# Fitting a nanobody to 3-isopropylmalate dehydratase small subunit 1

The target, 3-isopropylmalate dehydratase small subunit 1: MIRGRVWKFGDNISTDHIAPGRYFHLRNNLEELAKHVLEDAMEDFAKKVQKGDIIVAGKNFGLGSSREHAARIIKIAGVSCIVAKSFARIFYRNAINVGLPVIELKEVDEINQGDELEIDLENGVLKNLTTGKEYRFTPIPKFLLEILKEDGIVNYLKKHGSFPKV

The starting nanobody (VHH): QVQLVESGGGVVQPGRSLRLSCAASGFTDNYGPEGWYRQAPGKQRELVASIIEFFDITNYADSVKGRFTISRDNSKNTMYLQMNSLKPEDTAVYYCAKSDTRLTLDNIDYWGQGTQVTVSS

The site on the target combines helices and loops. The helices offer hydrophobic Phe143, Leu144, Ile147, Ile153 and Leu157, along with charged Arg93, Lys142 and Glu146. The loops supply Pro141 and the tail from Gly161 to Val166, which includes Phe163. The nanobody meets this surface with its three binding loops, CDR1 to CDR3, and part of its framework. Residues are numbered sequentially along each chain, without an antibody scheme.

All structures and outcomes here are computed rather than measured, so real binding may differ.

## CDR1 and contacts in the other loops

What happens when the nanobody takes both Tyr31 to Leu in CDR1 and Phe54 to Leu in CDR2?

The mutant ranks far lower than the starting design. Tyr31 originally rests against the target's Pro141, Phe143 and Leu144, and Phe54 against its Tyr92, Arg93 and Leu144. With two leucines, the nanobody has no reliable placement. Leucine may cover these surfaces less well than a ring, but neither substitution can be blamed alone.

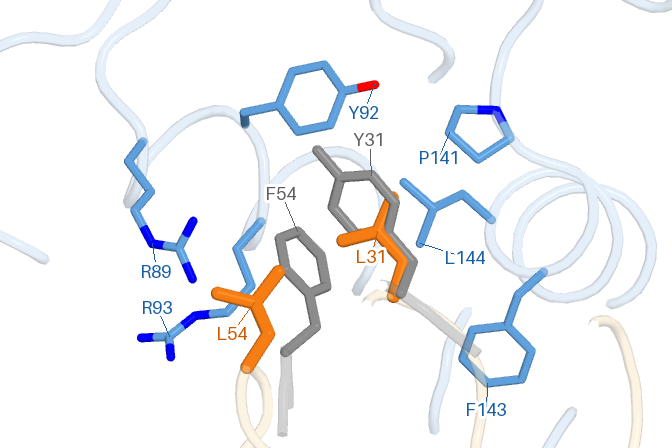
Tyr31 to Leu and Phe54 to Leu on the earlier pose, with old side chains gray, new ones orange and target residues, including Arg93 and Phe143, blue. Here and below, any dashes link polar atoms that lie close in one sampled model; the text goes by what most predictions agree on, which may be fewer bonds.

How does Asp29 to Phe in CDR1 fare together with Arg102 to Ser in CDR3?

The pair brings a large predicted loss. In the starting design, Asp29 touches the target's Pro141 and Arg102 lies against its His160. The mutant removes two charges, adds bulk at one position and shortens the other. Its pose is uncertain, and these effects cannot be separated.

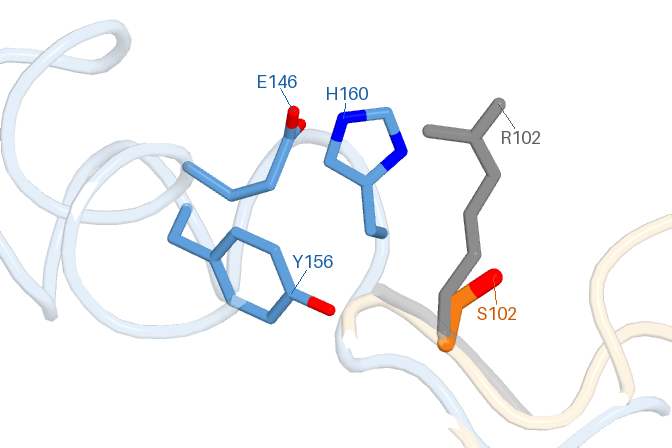
Arg102 to Ser, overlaid on the earlier pose near target Glu146, Tyr156 and His160.

What does Asp29 to Val do on its own?

It is far inferior by the score. A hydrophobic valine might seem a natural partner for the target's Pro141, yet no dependable complex emerges. Aspartate's contact with that proline does not explain the result.

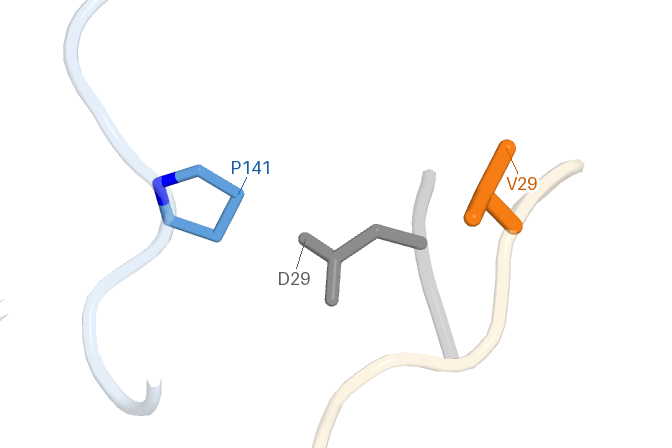
Asp29 to Val beside target Pro141, shown on the earlier pose.

## CDR2 and its neighbors

Within CDR2, what comes of combining Ser50 to Ile with Phe55 to Asn?

This mutant ranks far below the start. Ser50 only grazes the target's Phe163, whereas Phe55 sits among its Arg93, Asn97, Phe143, Leu144, Ile147 and Ile153. Polar asparagine plausibly suits that largely hydrophobic patch poorly, although the mutant cannot be placed with confidence and the isoleucine may also contribute.

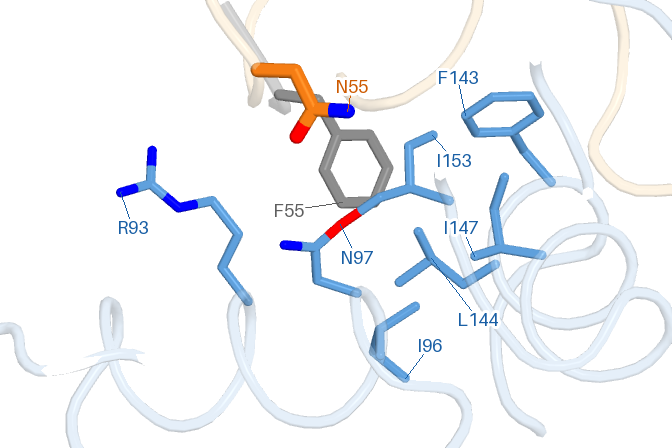
Phe55 to Asn on the earlier pose, among target Arg93, Phe143, Ile147 and Ile153.

Farther along CDR2, how does Asn59 to Met compare with the start?

The predicted loss is large. Asn59 lies against the target's Phe163, and methionine often pairs well with aromatic rings, but here the pose becomes unreliable. The position may need a shorter or more polar side chain.

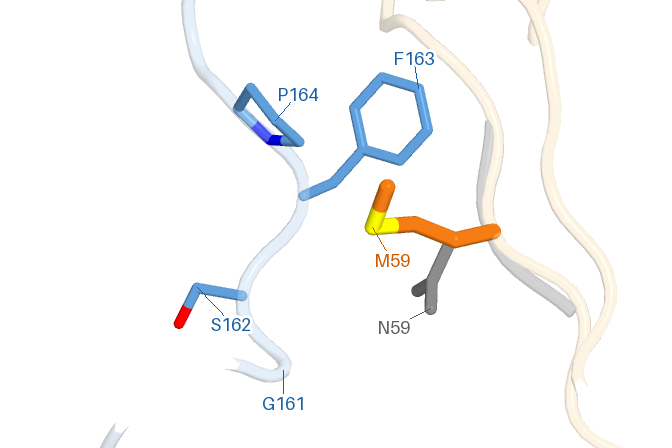
Asn59 to Met, laid onto the earlier pose by target residues Gly161 to Pro164.

Back in CDR1, what is the effect of reversing a charge with Asp29 to Arg?

The mutant is far inferior to the start by the score. Its placement is too uncertain to show whether contact with target Pro141 survives. Since valine, arginine and the pair containing phenylalanine all lose ground, aspartate may matter for its charge or for the loop's shape.

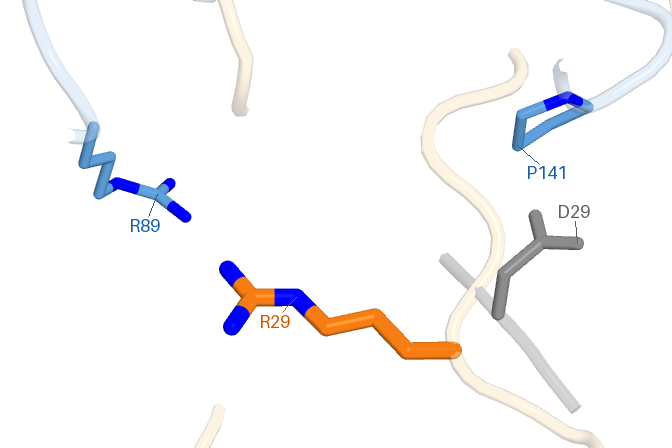
Asp29 to Arg on the earlier pose, with target Arg89 and Pro141.

What if Phe54 to Leu is paired with Thr101 to Glu in CDR3?

The combination ranks far lower. Phe54 normally meets the target's Tyr92, Arg93 and Leu144, while Thr101 touches its Glu146 and makes a backbone hydrogen bond to its Tyr156. No trustworthy pose remains. Repulsion between the two glutamates is one possible cause, and loss of the ring is another.

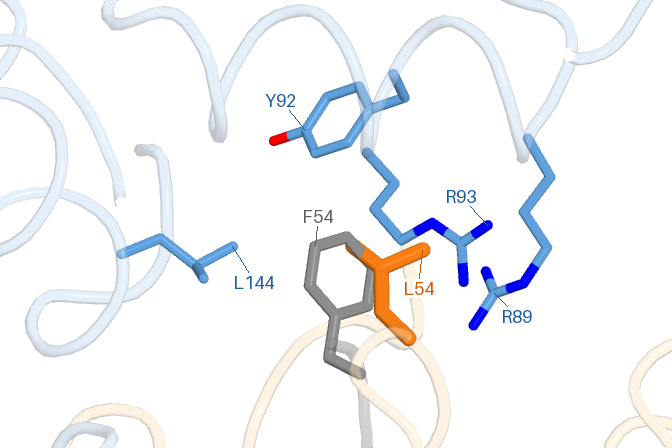
Phe54 to Leu near target Arg89, Tyr92, Arg93 and Leu144.

## CDR3 beside the target's His160

How does Arg102 to Leu perform as a single substitution?

It gives a large predicted loss. Arginine reaches the target's His160, with acidic Glu146 nearby, whereas the leucine mutant has no well-defined position. A long, positive side chain probably suits this polar area better than a branched hydrocarbon.

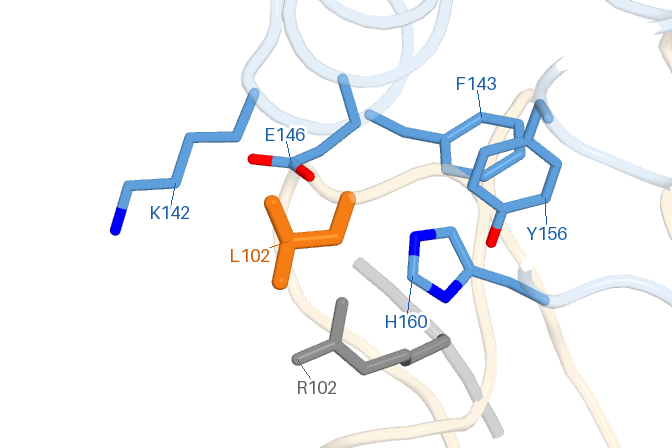
Arg102 to Leu, superimposed on the earlier pose near target Glu146, Tyr156 and His160.

And Arg102 to Gly, which removes the side chain altogether?

This mutant ranks lower than the start, though the drop is less severe. Glycine has nothing to extend toward target His160, and the pose is again doubtful. The contacts do not reveal why it costs less than leucine. The starting nanobody remains the best design so far.

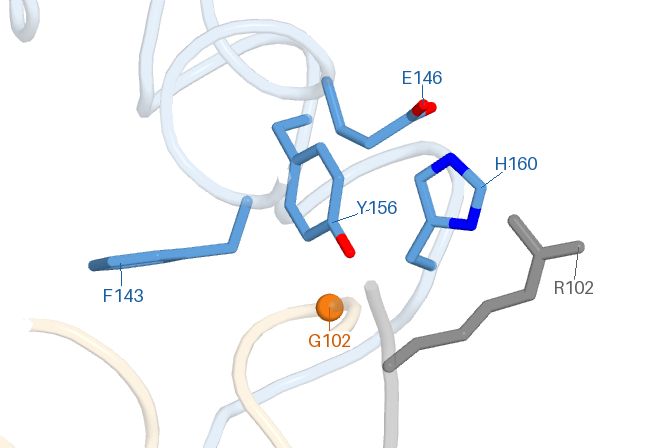
Arg102 to Gly with target Phe143, Glu146, Tyr156 and His160.

## CDR2 between the target's tail and helices

What follows from Ser50 to Tyr in CDR2?

The mutant ranks far higher and becomes the best design so far. Where serine scarcely reaches the target's Phe163, tyrosine presses against both Phe163 and Gly161 and hydrogen-bonds to the Gly161 backbone. The ring likely fills unused space while the hydroxyl group secures a polar partner in the tail. Tyr50 is carried forward.

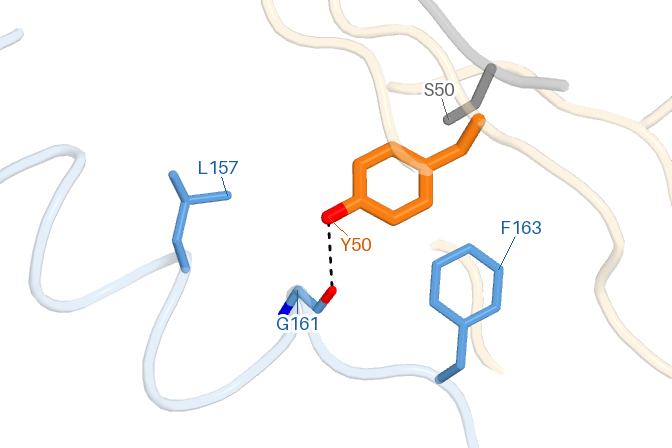
Ser50 to Tyr beside target Leu157, Gly161 and Phe163.

With Tyr50 in place, how does Phe55 to His fare?

By the score, it is far inferior to the best design so far. Phenylalanine's partners include the target's Phe143, Leu144, Ile147 and Ile153, and with histidine no convincing arrangement is found. Histidine keeps a ring but adds polar nitrogens, which suggests that this patch values hydrophobicity over ring shape.

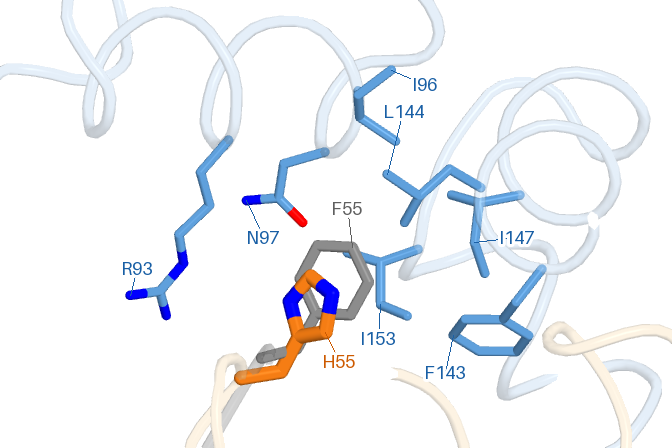
Phe55 to His on the earlier pose, surrounded by target Arg93, Phe143, Leu144, Ile147 and Ile153.

What about Phe55 to Val, accompanied by Ile108 to Ala in CDR3?

The result is a predicted gain, and both substitutions join Tyr50 in the best design so far. Valine touches a smaller patch than phenylalanine, the target's Ile153 and Leu157, while keeping the position hydrophobic. Nanobody residue 108 has no consistent target contact before or after.

The surrounding interface also shifts. Phe54 gains a backbone hydrogen bond to target Arg93, and framework Leu47 reaches target Pro164. Tyr50 leaves the target's Gly161 and bonds to the backbone of its Ser162, while the nanobody's Ile57 loses touch with target Ile153. The smaller valine may let CDR2 settle differently, but the credit cannot be assigned to either substitution alone.

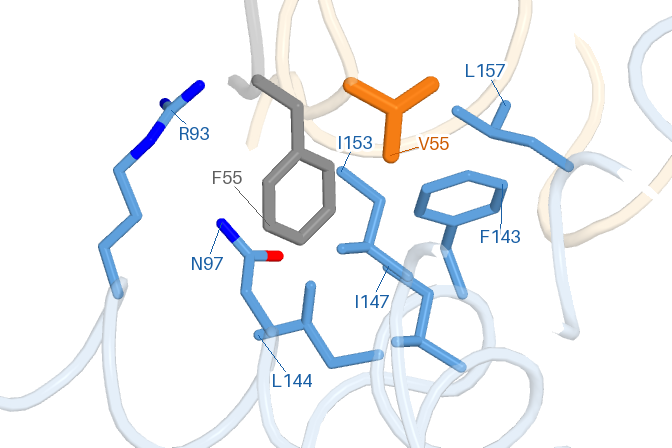
Phe55 to Val among target residues including Phe143, Ile147, Ile153 and Leu157.

## CDR3 and the flanking aromatic contacts

How does this design respond to Phe54 to Asp together with Asp100 to Thr in CDR3?

It suffers a large predicted loss. Phe54 now nestles against the target's Arg93, Ile96, Leu144 and Ile147, and Asp100 forms a salt bridge with its Lys142. The mutant, which cannot be reliably positioned, would put a charge in a mostly hydrophobic spot and remove a charge pair. Either could be costly.

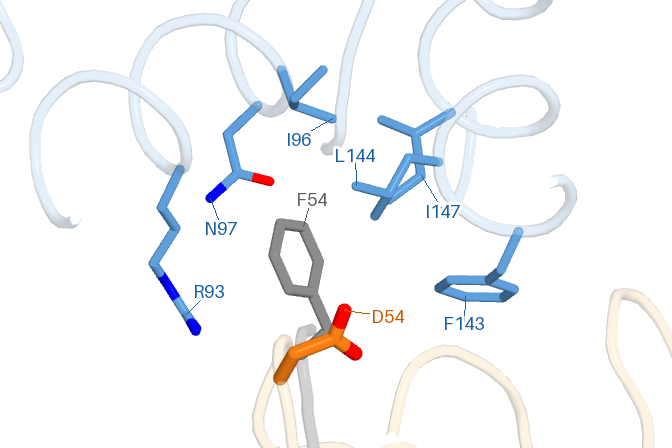
Phe54 to Asp, overlaid on the earlier pose by target Arg93, Ile96, Leu144 and Ile147.

What does Arg102 to Ser do by itself in this setting?

The mutant ranks far lower. In the best design so far, Arg102 makes a salt bridge with target Glu146 and a hydrogen bond with target His160. Serine is uncharged and probably too short to reach either, and the pose becomes uncertain. This fits the losses with leucine and glycine.

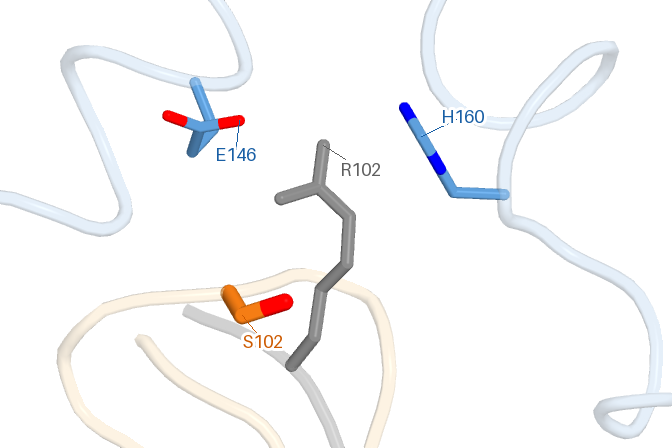
Arg102 to Ser on the earlier pose, facing target Glu146 and His160.

Where does Leu105 to Trp, also in CDR3, rank?

It comes out about level, so leucine stays. Leu105 lies along the target's Phe163, Pro164, Lys165 and Val166. Tryptophan keeps all but Phe163, and the nanobody's Ile57 loses its contact with target Gly161. The tail seems to accommodate the extra bulk without rewarding it.

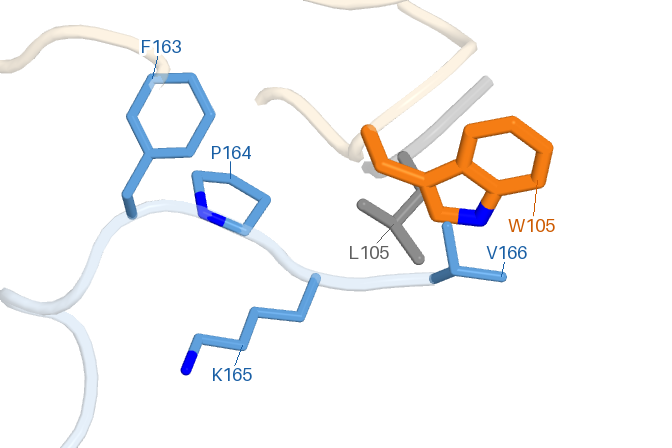
Leu105 to Trp along target Phe163, Pro164, Lys165 and Val166.

In CDR1, what is the outcome of Tyr31 to Ala?

This mutant is far inferior by the score. Alanine still touches the target's Pro141 and Leu144 but loses tyrosine's contact with Phe143. In CDR2, Tyr50 loses its hydrogen bond to target Ser162, Val55 parts from target Leu157, and Ile57 from target Gly161. The ring at position 31 may therefore help seat the whole nanobody.

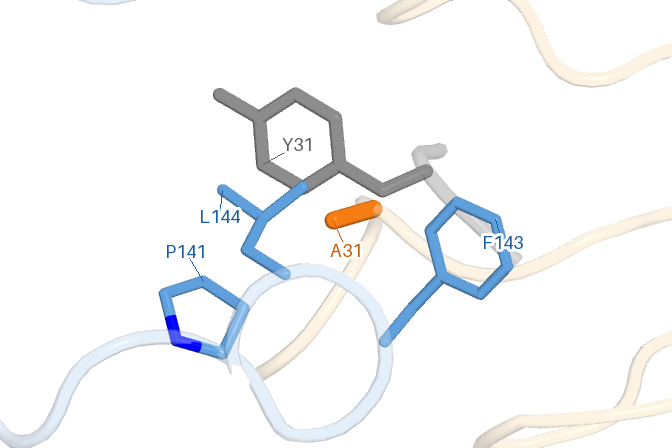
Tyr31 to Ala against target Pro141, Phe143 and Leu144.

How do Phe54 to Val and Thr101 to Glu perform together?

They produce a large predicted loss. Valine probably cannot span the target's Arg93, Ile96, Leu144 and Ile147 as Phe54 does. Thr101 touches the target's Lys142 and Glu146, so glutamate would face both an opposite and a like charge. With no reliable pose and neither substitution tested alone, the cause stays open.

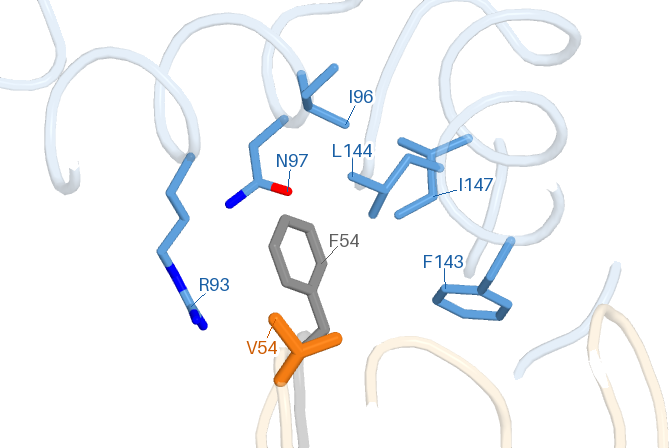
Phe54 to Val, placed on the earlier pose near target Arg93, Ile96, Leu144 and Ile147.

## The whole interface

The best design overall carries Ser50 to Tyr, Phe55 to Val and Ile108 to Ala. It ranks far higher than the start, and its interface is predicted with moderate confidence.

Its sequence: QVQLVESGGGVVQPGRSLRLSCAASGFTDNYGPEGWYRQAPGKQRELVAYIIEFVDITNYADSVKGRFTISRDNSKNTMYLQMNSLKPEDTAVYYCAKSDTRLTLDNADYWGQGTQVTVSS

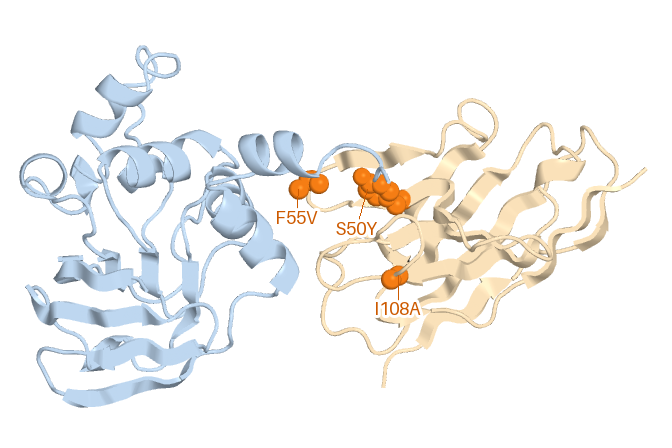
The final complex, with the target pale blue, the nanobody pale orange and side chains that differ from the start as orange spheres.

The predictions favor a binder that covers the target's hydrophobic surface and pairs with the charges around it. The clearest cases are tyrosine at nanobody position 50, for packing and a hydrogen bond to the tail's backbone, and Tyr31, for a ring against target Phe143. Position 55 appears to need a hydrophobic side chain, with valine sufficient alongside Ala108. Phe54 is worth keeping, although its replacements are tested only in pairs. At position 105, leucine and tryptophan serve about equally.

Among the nanobody's polar residues, the predictions favor Arg102 opposite target Glu146 and His160, along with Asp29 and Asn59. Its Asp56 and Asp100 supply modelled salt bridges to target Arg93 and Lys142, though neither is tested alone. The changes to avoid, by the same predictions, are polar side chains at 55, removal of the ring at 31, uncharged replacements at 102, methionine at 59, and hydrophobic or positive residues at 29.